# Substitutions in a minibinder against a Streptomyces acyl carrier protein

The target is an acyl carrier protein from Streptomyces.

Target sequence: MADAAASPLTPETVLAAVAESMNAEASAEFRLDTPIVVDSFALVWLQHLLEEKHDLVIDPQYADLQNFSTPQAIYDYIRAHHPDRTGTEAEPAPAAPREEFRATAH

Starting minibinder: SELRFLKALRKALYVIFENAENPEEIMSSLQRLLNAVKKRGDKELYEEFKEAFEEFFEEKNWDDEFFEEIKEEFSEIIDEAIEEAER

Structure prediction before any mutation:
């Protein structure tokens, strides 16, 4: 489903969501490279914020969570699993015309 | 939507008690939950949680039964709000 009103997620939008999930919005020191430990509460809240504000559902596995070491790393996870939601080029282009290879011998 | 927020709040509440290793983690996480309700701007829900939290904060004996009571009270507040939202 292409909700064109949904802006692509950027590192900054992910940073904001992570900061909110960790109650760190007021900290000017909370940046994309800030080392973090995402506990279970923060994960639940991050998932909620992404779904509510960005219409994005994530379901990270245990292996993925081990790489949630900075907000940048979380953005990288989202880009890897939802490339259509993170790139300025993620919108599918119309398929180039191509001939049908249908043998209609008749 | 308010229902999606409330369900996330309920899940967060259960996670707090499922994963906490000590009373300080529970209290800290409950404060984070209260802050999330405050930021949402639902003043009525916030006041219910705040009143419940203050009542339990006055309790002198933070044992397992005390935290089970907090969990039940917060769960009731959320479940009632969910029922209202589903109506």
């Amino acid at each position: 489903m292409a909700d064109a009103a949904a802006s692509p997620l950027t590192p900054e939008t992910v940073l904001a969501a992570v900061a909110e999930s960790m109650n760190a919005e007021a900290s000017a020191e909370f940046r994309l490279d800030t080392p973090i430990v995402v506990d279970s509460f923060a994960l639940v809240w991050l998932q909620h914020l992404l779904e509510e504000k960005h219409d994005l559902v994530i379901d990270p596995q245990y292996a993925d969570l081990q790489n949630f070491s900075t907000p940048q790393a979380i953005y990288d996870y989202i880009r890897a699993h939802h490339p259509d939601r993170t790139g300025t080029e993620a919108e599918p282009a119309p398929a180039a015309p191509r001939e049908e290879f249908r043998a209609t011998a008749h | 939507s308010e229902l999606r927020f409330l369900k996330a709040l309920r899940k967060a509440l259960y996670v707090i008690f499922e994963n906490a290793e000590n009373p300080e983690e529970i209290m800290s996480s409950l404060q984070r939950l209260l802050n999330a309700v405050k930021k949402r701007g639902d003043k009525e829900l916030y006041e219910e949680f705040k009143e419940a939290f203050e009542e339990f904060f006055e309790e002198k004996n933070w044992d397992d039964e005390f935290f089970e009571e907090i969990k039940e009270e917060f769960s009731e507040i959320i479940d009632e709000a969910i029922e209202e939202a589903e109506r």

All structures and binding effects described here are predicted by computation, not measured in a laboratory.

## 1. Ser1Glu and Leu33Val

The binder's N-terminal Ser1 grazes target Glu52, and Leu33, in helix 2, grazes target Phe41. With both replaced, predicted binding is reduced. Val33 rests against Phe41, but Glu1 finds no lasting partner, and binder Arg4 loses its hydrogen bond to the backbone of target Glu51. Added negative charge near the target's glutamates may be responsible.

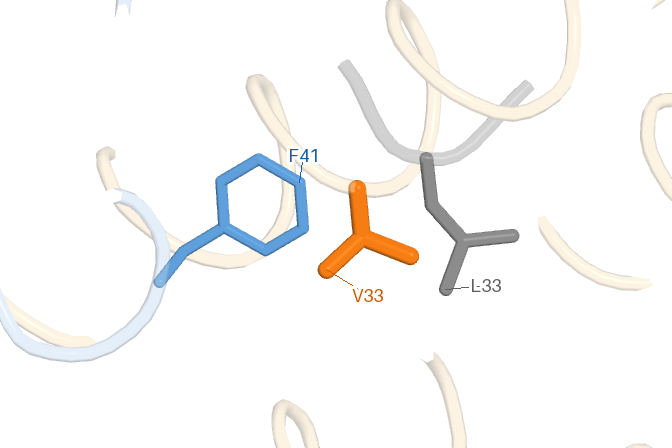
Leu33Val beside target Phe41, with the old side chain gray, the new one orange and the target blue. Dashes in these pictures mark polar contacts in a single prediction; the text counts only contacts that most of the models share.

## 2. Leu9Trp, Arg32Leu and Asn35His

Leu9, in binder helix 1, lies against target Trp45. In helix 2, Arg32 forms a salt bridge with target Asp39 and contacts Phe41, while Asn35 hydrogen-bonds to target Asn23. The mutant is computed to be highly unfavorable and has no reliable binding mode. Tryptophan may crowd Trp45, although the altered polar contacts could also contribute.

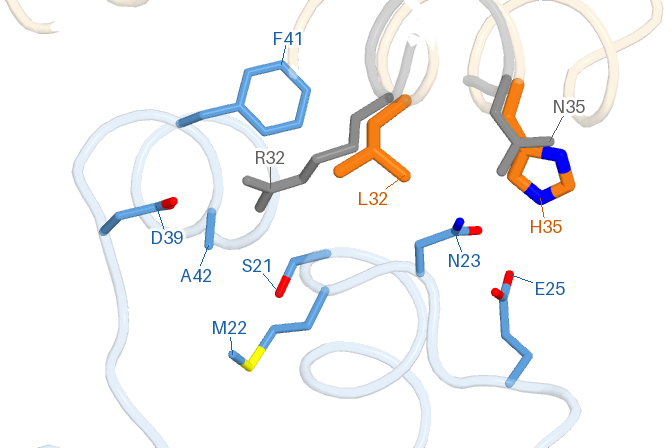
Arg32Leu and Asn35His overlaid on the earlier pose, near target Asn23, Asp39 and Phe41.

## 3. Asn19Asp and Ala36Gln

Binder Asn19, in helix 1, hydrogen-bonds to target Ser40, and Ala36, in helix 2, touches target Trp45. Predicted binding is improved, and this mutant becomes the incumbent, the design on which later substitutions are made. Asp19 keeps its hydrogen bond and sits closer against Ser40, while Gln36 adds a hydrogen bond to Trp45. A carboxylate accepts well from serine, and glutamine can reach polar groups that alanine cannot, so either may help.

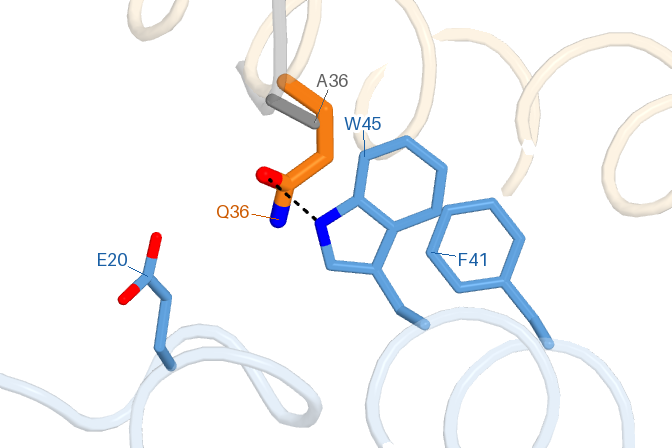
Ala36Gln with target Glu20, Phe41 and Trp45.

## 4. Arg4Ala and Ile16Tyr

Both sites lie in binder helix 1, where Arg4 forms salt bridges with target Glu51 and Glu52 and Ile16 contacts target Phe41. The pair sharply reduces predicted binding. No dependable complex emerges, perhaps because alanine gives up the charge pairing or because tyrosine is too large beside Phe41.

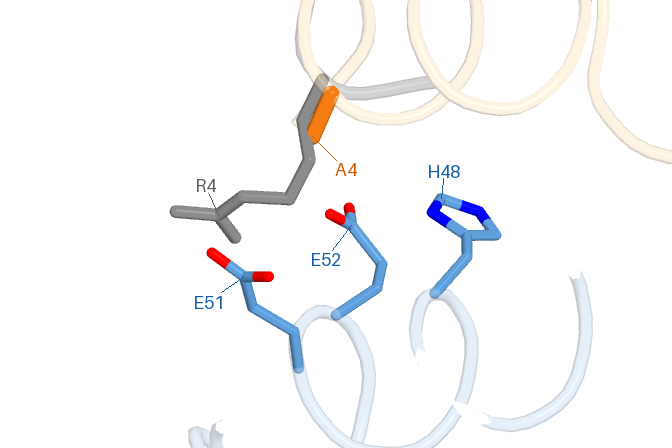
Arg4Ala overlaid on the earlier pose, near target His48, Glu51 and Glu52.

## 5. Leu9Val, Lys11Ile and Ala12Trp

Along binder helix 1, Leu9, Lys11 and Ala12 touch target Trp45, Val44 and Phe41, respectively. Replacing all three is computed to be strongly unfavorable, and the binder's placement becomes uncertain. Tryptophan probably needs more room than position 12 offers, and the β-branched valine and isoleucine are less suited to a helix than the residues they replace.

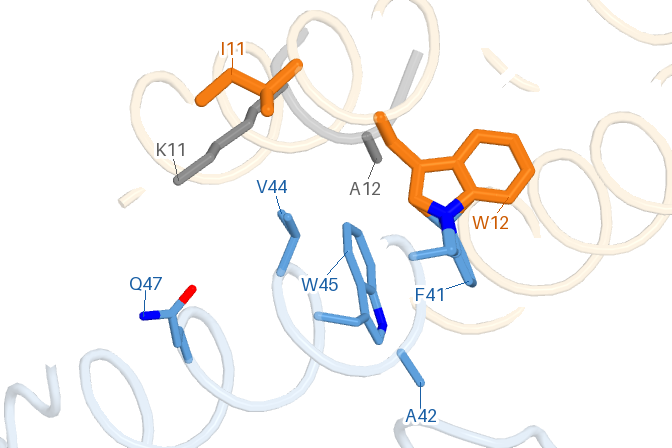
Ala12Trp and Lys11Ile with target Phe41, Val44 and Trp45.

## 6. Phe57Glu and Glu58Lys

Phe57 and Glu58 sit in binder helix 3 and make no persistent contact with the target. Predicted binding is essentially unchanged, and the incumbent stays. The new residues also remain clear of the interface, which probably explains why such different chemistry is tolerated.

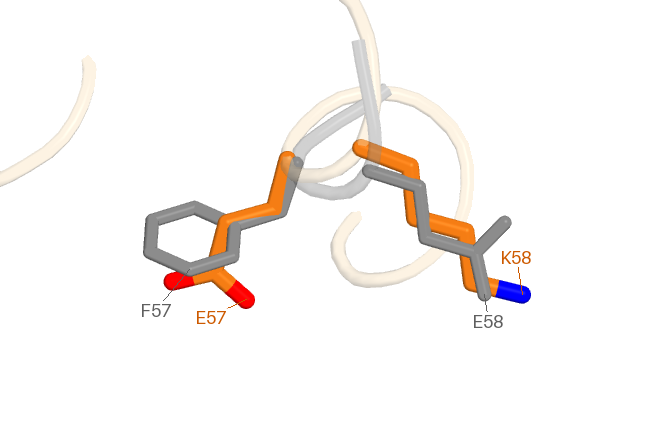
Phe57Glu and Glu58Lys, with no target residue near enough to draw.

## 7. Asp19Leu and Ser29Val

Binder Asp19 hydrogen-bonds to target Ser40, while Ser29, in helix 2, only brushes target Phe41. Here predicted binding is greatly reduced. Val29 gains contact with Phe41 but binder Ile16 loses it, and Leu19 scarcely reaches Ser40. Leucine cannot accept a hydrogen bond from the serine, a plausible part of the cost.

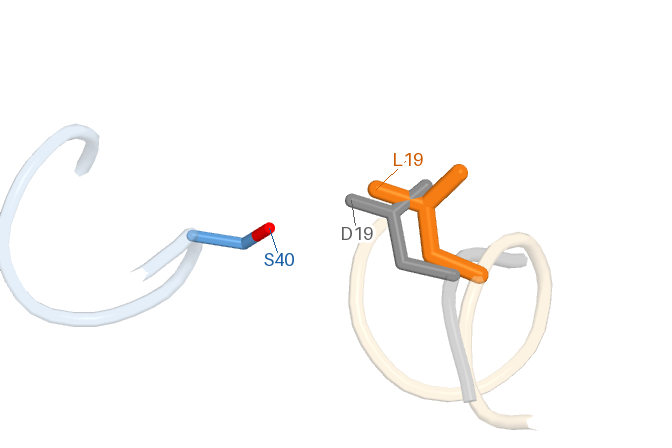
Asp19Leu beside target Ser40, with the old binder overlaid on the new pose.

## 8. Ser1Ala and Leu9Phe

Binder Ser1 lightly touches target Glu52, and Leu9 rests on target Trp45. These substitutions are computed to be very unfavorable. Ala1 has no stable contact, and Phe9, despite its size, only skims Trp45. A rigid ring appears to fit here less well than leucine, though the terminal change may also matter.

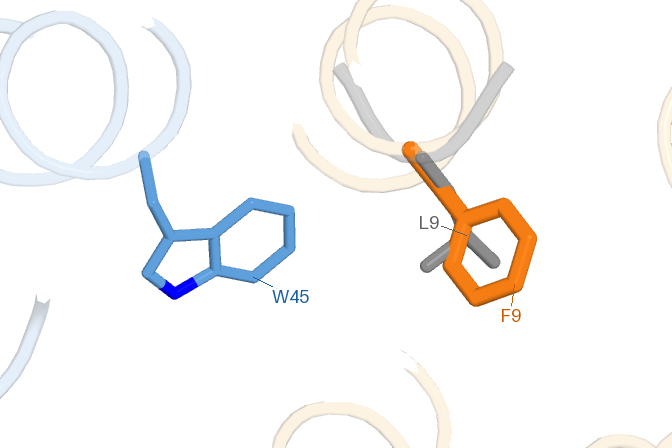
Leu9Phe beside target Trp45.

## 9. Asp19Glu and Arg32His

In the incumbent, Asp19 bonds to target Ser40, and Arg32 pairs with target Asp39 while lying against Phe41. Predicted binding is much reduced in the mutant. Glu19 retains the Ser40 contacts; His32 loses the salt bridge but hydrogen-bonds to the backbone of target Ser21 and touches Asn23 and Phe41. These contacts do not readily explain so large a decline.

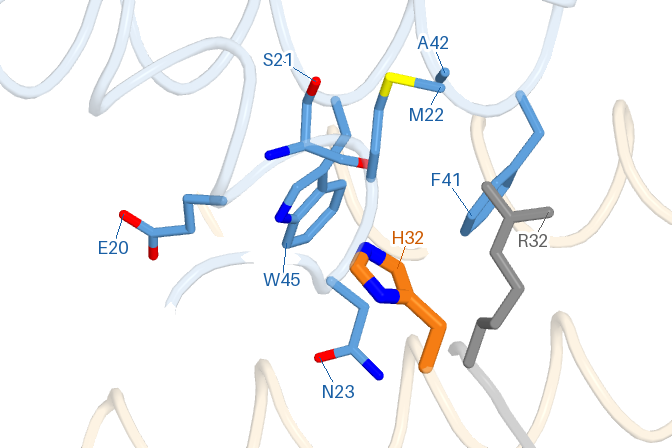
Arg32His with target Ser21, Asn23 and Phe41.

## 10. Arg4Glu, Lys11Tyr and Lys39Arg

Binder Arg4 pairs with target Glu51 and Glu52, and Lys11 touches target Val44. Lys39, in helix 2, hydrogen-bonds to target Asn23 and forms a salt bridge with Glu25. The combination is computed to be strongly unfavorable, with no trustworthy docked structure. Repulsion between Glu4 and the target's glutamates is a likely contributor, though its effect is not isolated.

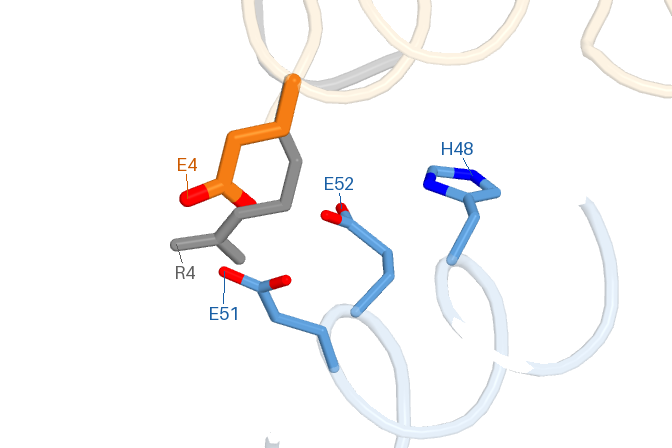
Arg4Glu overlaid on the earlier pose, near target Glu51 and Glu52.

## 11. Ala8Leu and Val15Gln

In binder helix 1, Ala8 meets target His48, and Val15 fits against target Ser40 and Val44. Changing both leaves predicted binding severely reduced and the arrangement of the chains unresolved. A longer, polar glutamine may be a poor replacement for compact valine against Val44; the share due to Leu8 is unknown.

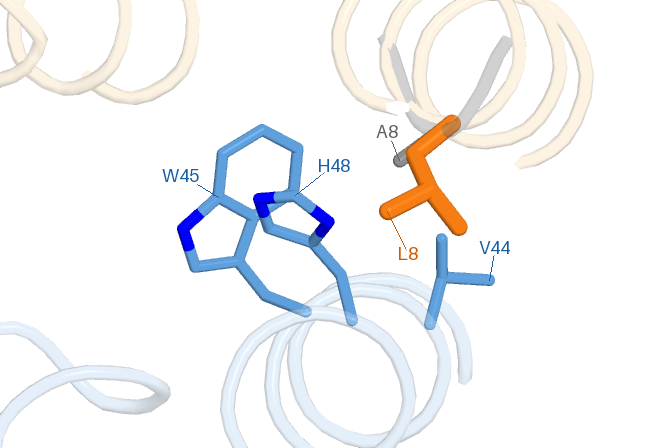
Ala8Leu overlaid on the earlier pose, near target Val44, Trp45 and His48.

## 12. Arg4Tyr and Lys39Glu

Binder Arg4 and Lys39 make salt bridges at separate sites, the first with target Glu51 and Glu52, the second with target Glu25. This mutant is computed to be highly unfavorable. It adopts no well-defined position, plausibly because both positive charges are gone and Glu39 would repel Glu25.

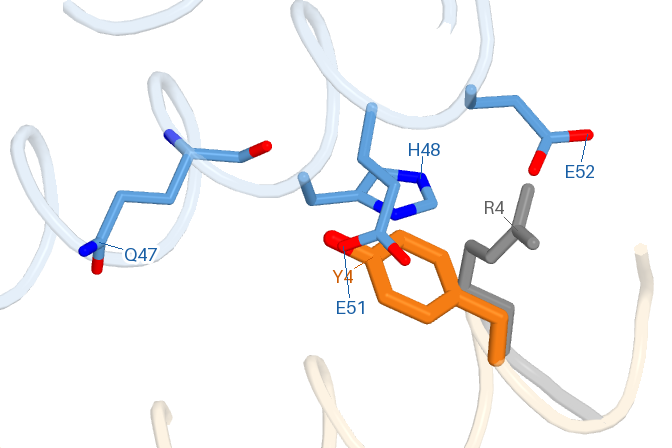
Arg4Tyr overlaid on the earlier pose, near target His48, Glu51 and Glu52.

## 13. Phe5Met, Val15Phe and Leu33Phe

Binder Phe5, in helix 1, contacts target Trp45 and His48, Val15 contacts Ser40 and Val44, and Leu33 contacts Phe41. Predicted binding is drastically reduced, and no convincing complex forms. All three sites remain hydrophobic, which suggests that shape matters: the new rings may crowd the interface, while methionine lacks the flat face of Phe5.

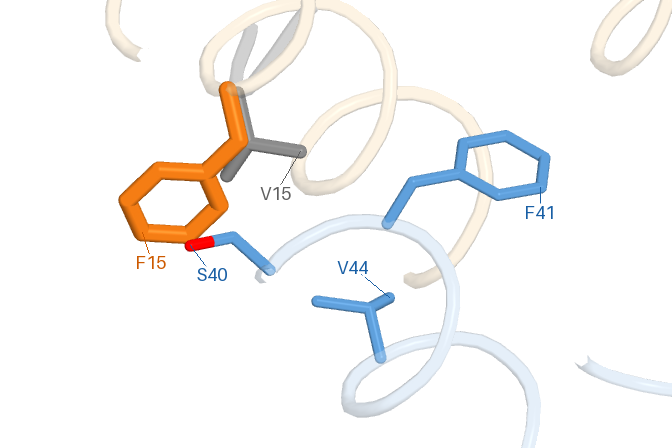
Val15Phe with target Ser40, Phe41 and Val44.

## 14. Ala8Tyr and Arg40Ser

Binder Ala8 lies against target His48, while Arg40, in helix 2, now only grazes His48 and Glu52. The substitutions leave predicted binding about the same and are not carried forward. Tyr8 contacts target Gln47 and His48 and hydrogen-bonds to Glu51, whereas Ser40 of the binder loses touch with the target. Position 8 apparently has room for a large residue, and any gain there may offset the loss of arginine.

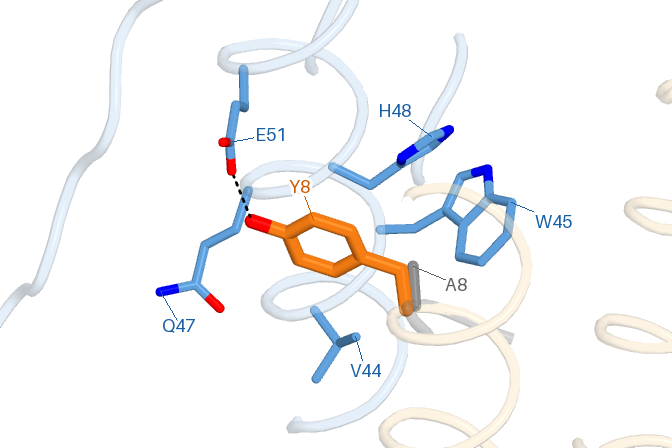
Ala8Tyr with target Gln47, His48 and Glu51.

## 15. Ala12Gly and Glu54Asp

Binder Ala12 touches target Phe41, while Glu54, in helix 3, has no lasting target contact. The pair is computed to be favorable and gives a new incumbent. Gly12 only brushes target Phe41 and Val44, and Asp54 stays off the interface. Elsewhere, binder Arg4 settles against target Glu52, and Gln36 gains a hydrogen bond to target Asn23. Removing a methyl group may let the helices approach more closely, though an indirect effect of Asp54 is possible.

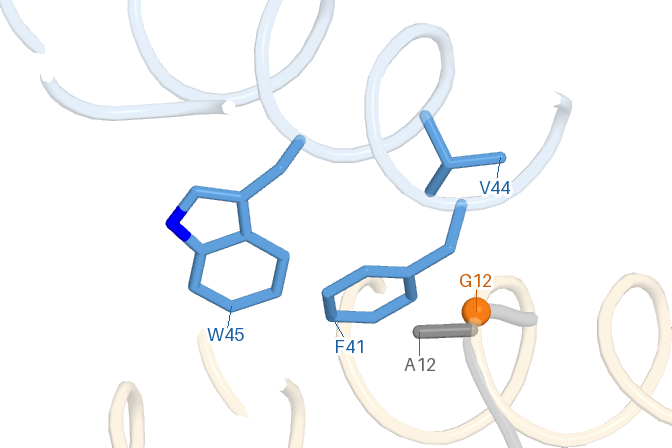
Ala12Gly with target Phe41, Val44 and Trp45.

## 16. Phe5Leu and Leu9Arg

Phe5 and Leu9, a turn apart in binder helix 1, both lie against target Trp45. With these substitutions, predicted binding is greatly reduced, and the binder cannot be placed reliably. The likely cause is disruption of the nonpolar cover over Trp45, through a smaller residue at position 5 and a charge at position 9.

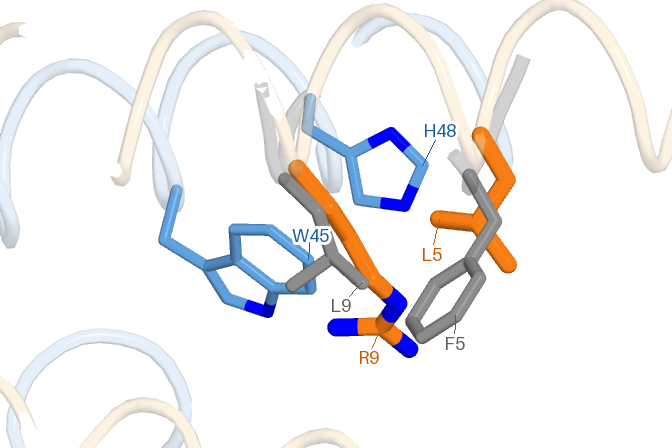
Phe5Leu and Leu9Arg overlaid on the earlier pose, near target Trp45 and His48.

## 17. Phe5Tyr and Leu9Met

The same binder residues, both in contact with target Trp45, receive more conservative replacements. The result is computed to be unfavorable. Tyr5 and Met9 both keep that contact, so the cause is not evident, although the added hydroxyl or methionine's flexibility could carry a cost.

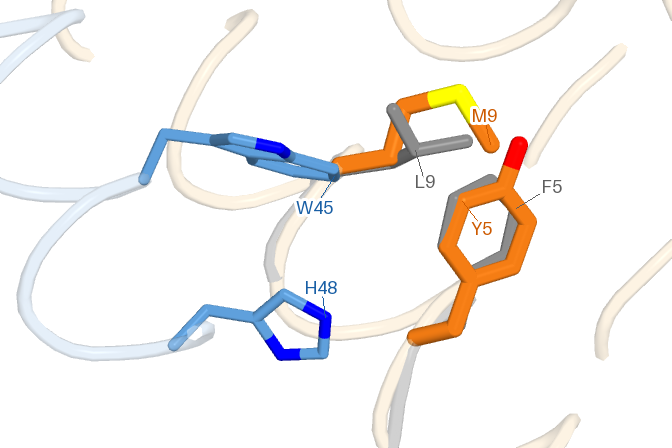
Phe5Tyr and Leu9Met with target Trp45 and His48.

## 18. Arg32Gln, Asn35Ala and Phe49Leu

Binder Arg32 pairs with target Asp39 and touches Phe41, Asn35 now only grazes target Asn23, and Phe49, in helix 3, has no steady partner on the target. Predicted binding is improved, and all three substitutions are kept. Gln32 gives up the salt bridge but stays against Phe41 and hydrogen-bonds to Asn23 through both side chain and backbone. Ala35 still grazes Asn23, Leu49 remains off the interface, and binder Arg4 lies less closely against target Glu52. Amide pairing with Asn23 may explain the gain, though no mutant tests Gln32 alone.

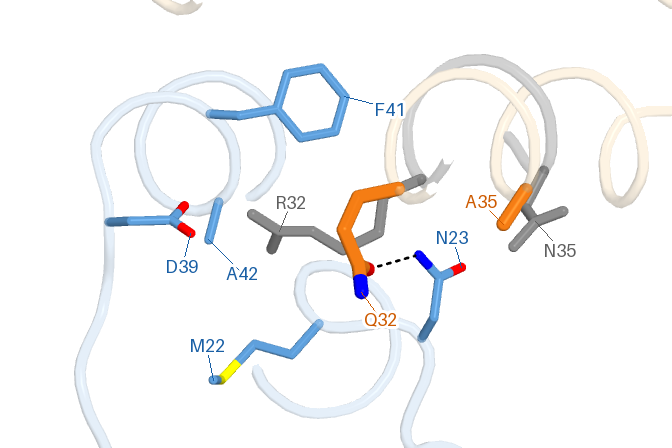
Arg32Gln and Asn35Ala with target Asn23, Asp39 and Phe41.

## What the predictions favor

Mutant 18 is the best design overall, with a confidently modelled interface and predicted binding greatly improved over the start. It carries Ala12Gly, Asn19Asp, Arg32Gln, Asn35Ala, Ala36Gln, Phe49Leu and Glu54Asp.

Final minibinder: SELRFLKALRKGLYVIFEDAENPEEIMSSLQQLLAQVKKRGDKELYEELKEAFDEFFEEKNWDDEFFEEIKEEFSEIIDEAIEEAER

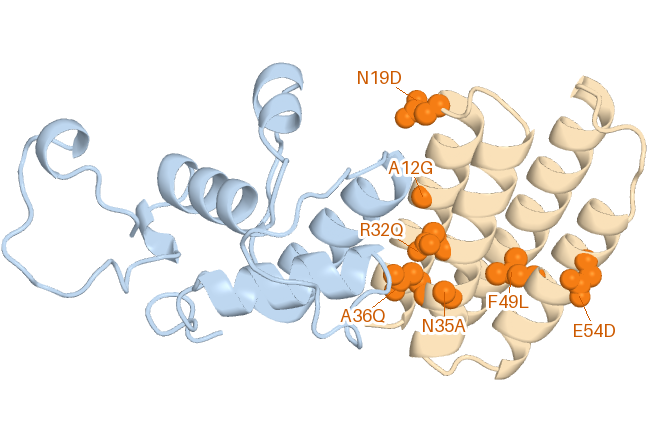
The final complex, with the target pale blue, the binder pale orange and side chains that differ from the start as orange spheres.

The predictions favor closely fitted nonpolar side chains from binder helices 1 and 2: Phe5 and Leu9 against target Trp45, Val15 against Val44, and Ile16 and Leu33 against Phe41. Binder position 12 appears to need a very small residue, whereas position 8 can accommodate tyrosine.

Around this core, they favor Asp19 hydrogen-bonding to target Ser40, Gln32 to Asn23, and Gln36 to Asn23, Trp45 and the Glu20 backbone. Positive charges at binder positions 4 and 39 complement target Glu52 and Glu25, while the salt bridge to target Asp39 is dispensable.

Because the substitutions come in groups, individual preferences remain inferences. The predictions argue against removing or reversing those positive charges, placing aromatic rings at binder positions 9, 12, 15, 16 or 33, and replacing Asp19 or the Phe5 and Leu9 pair even with similar residues.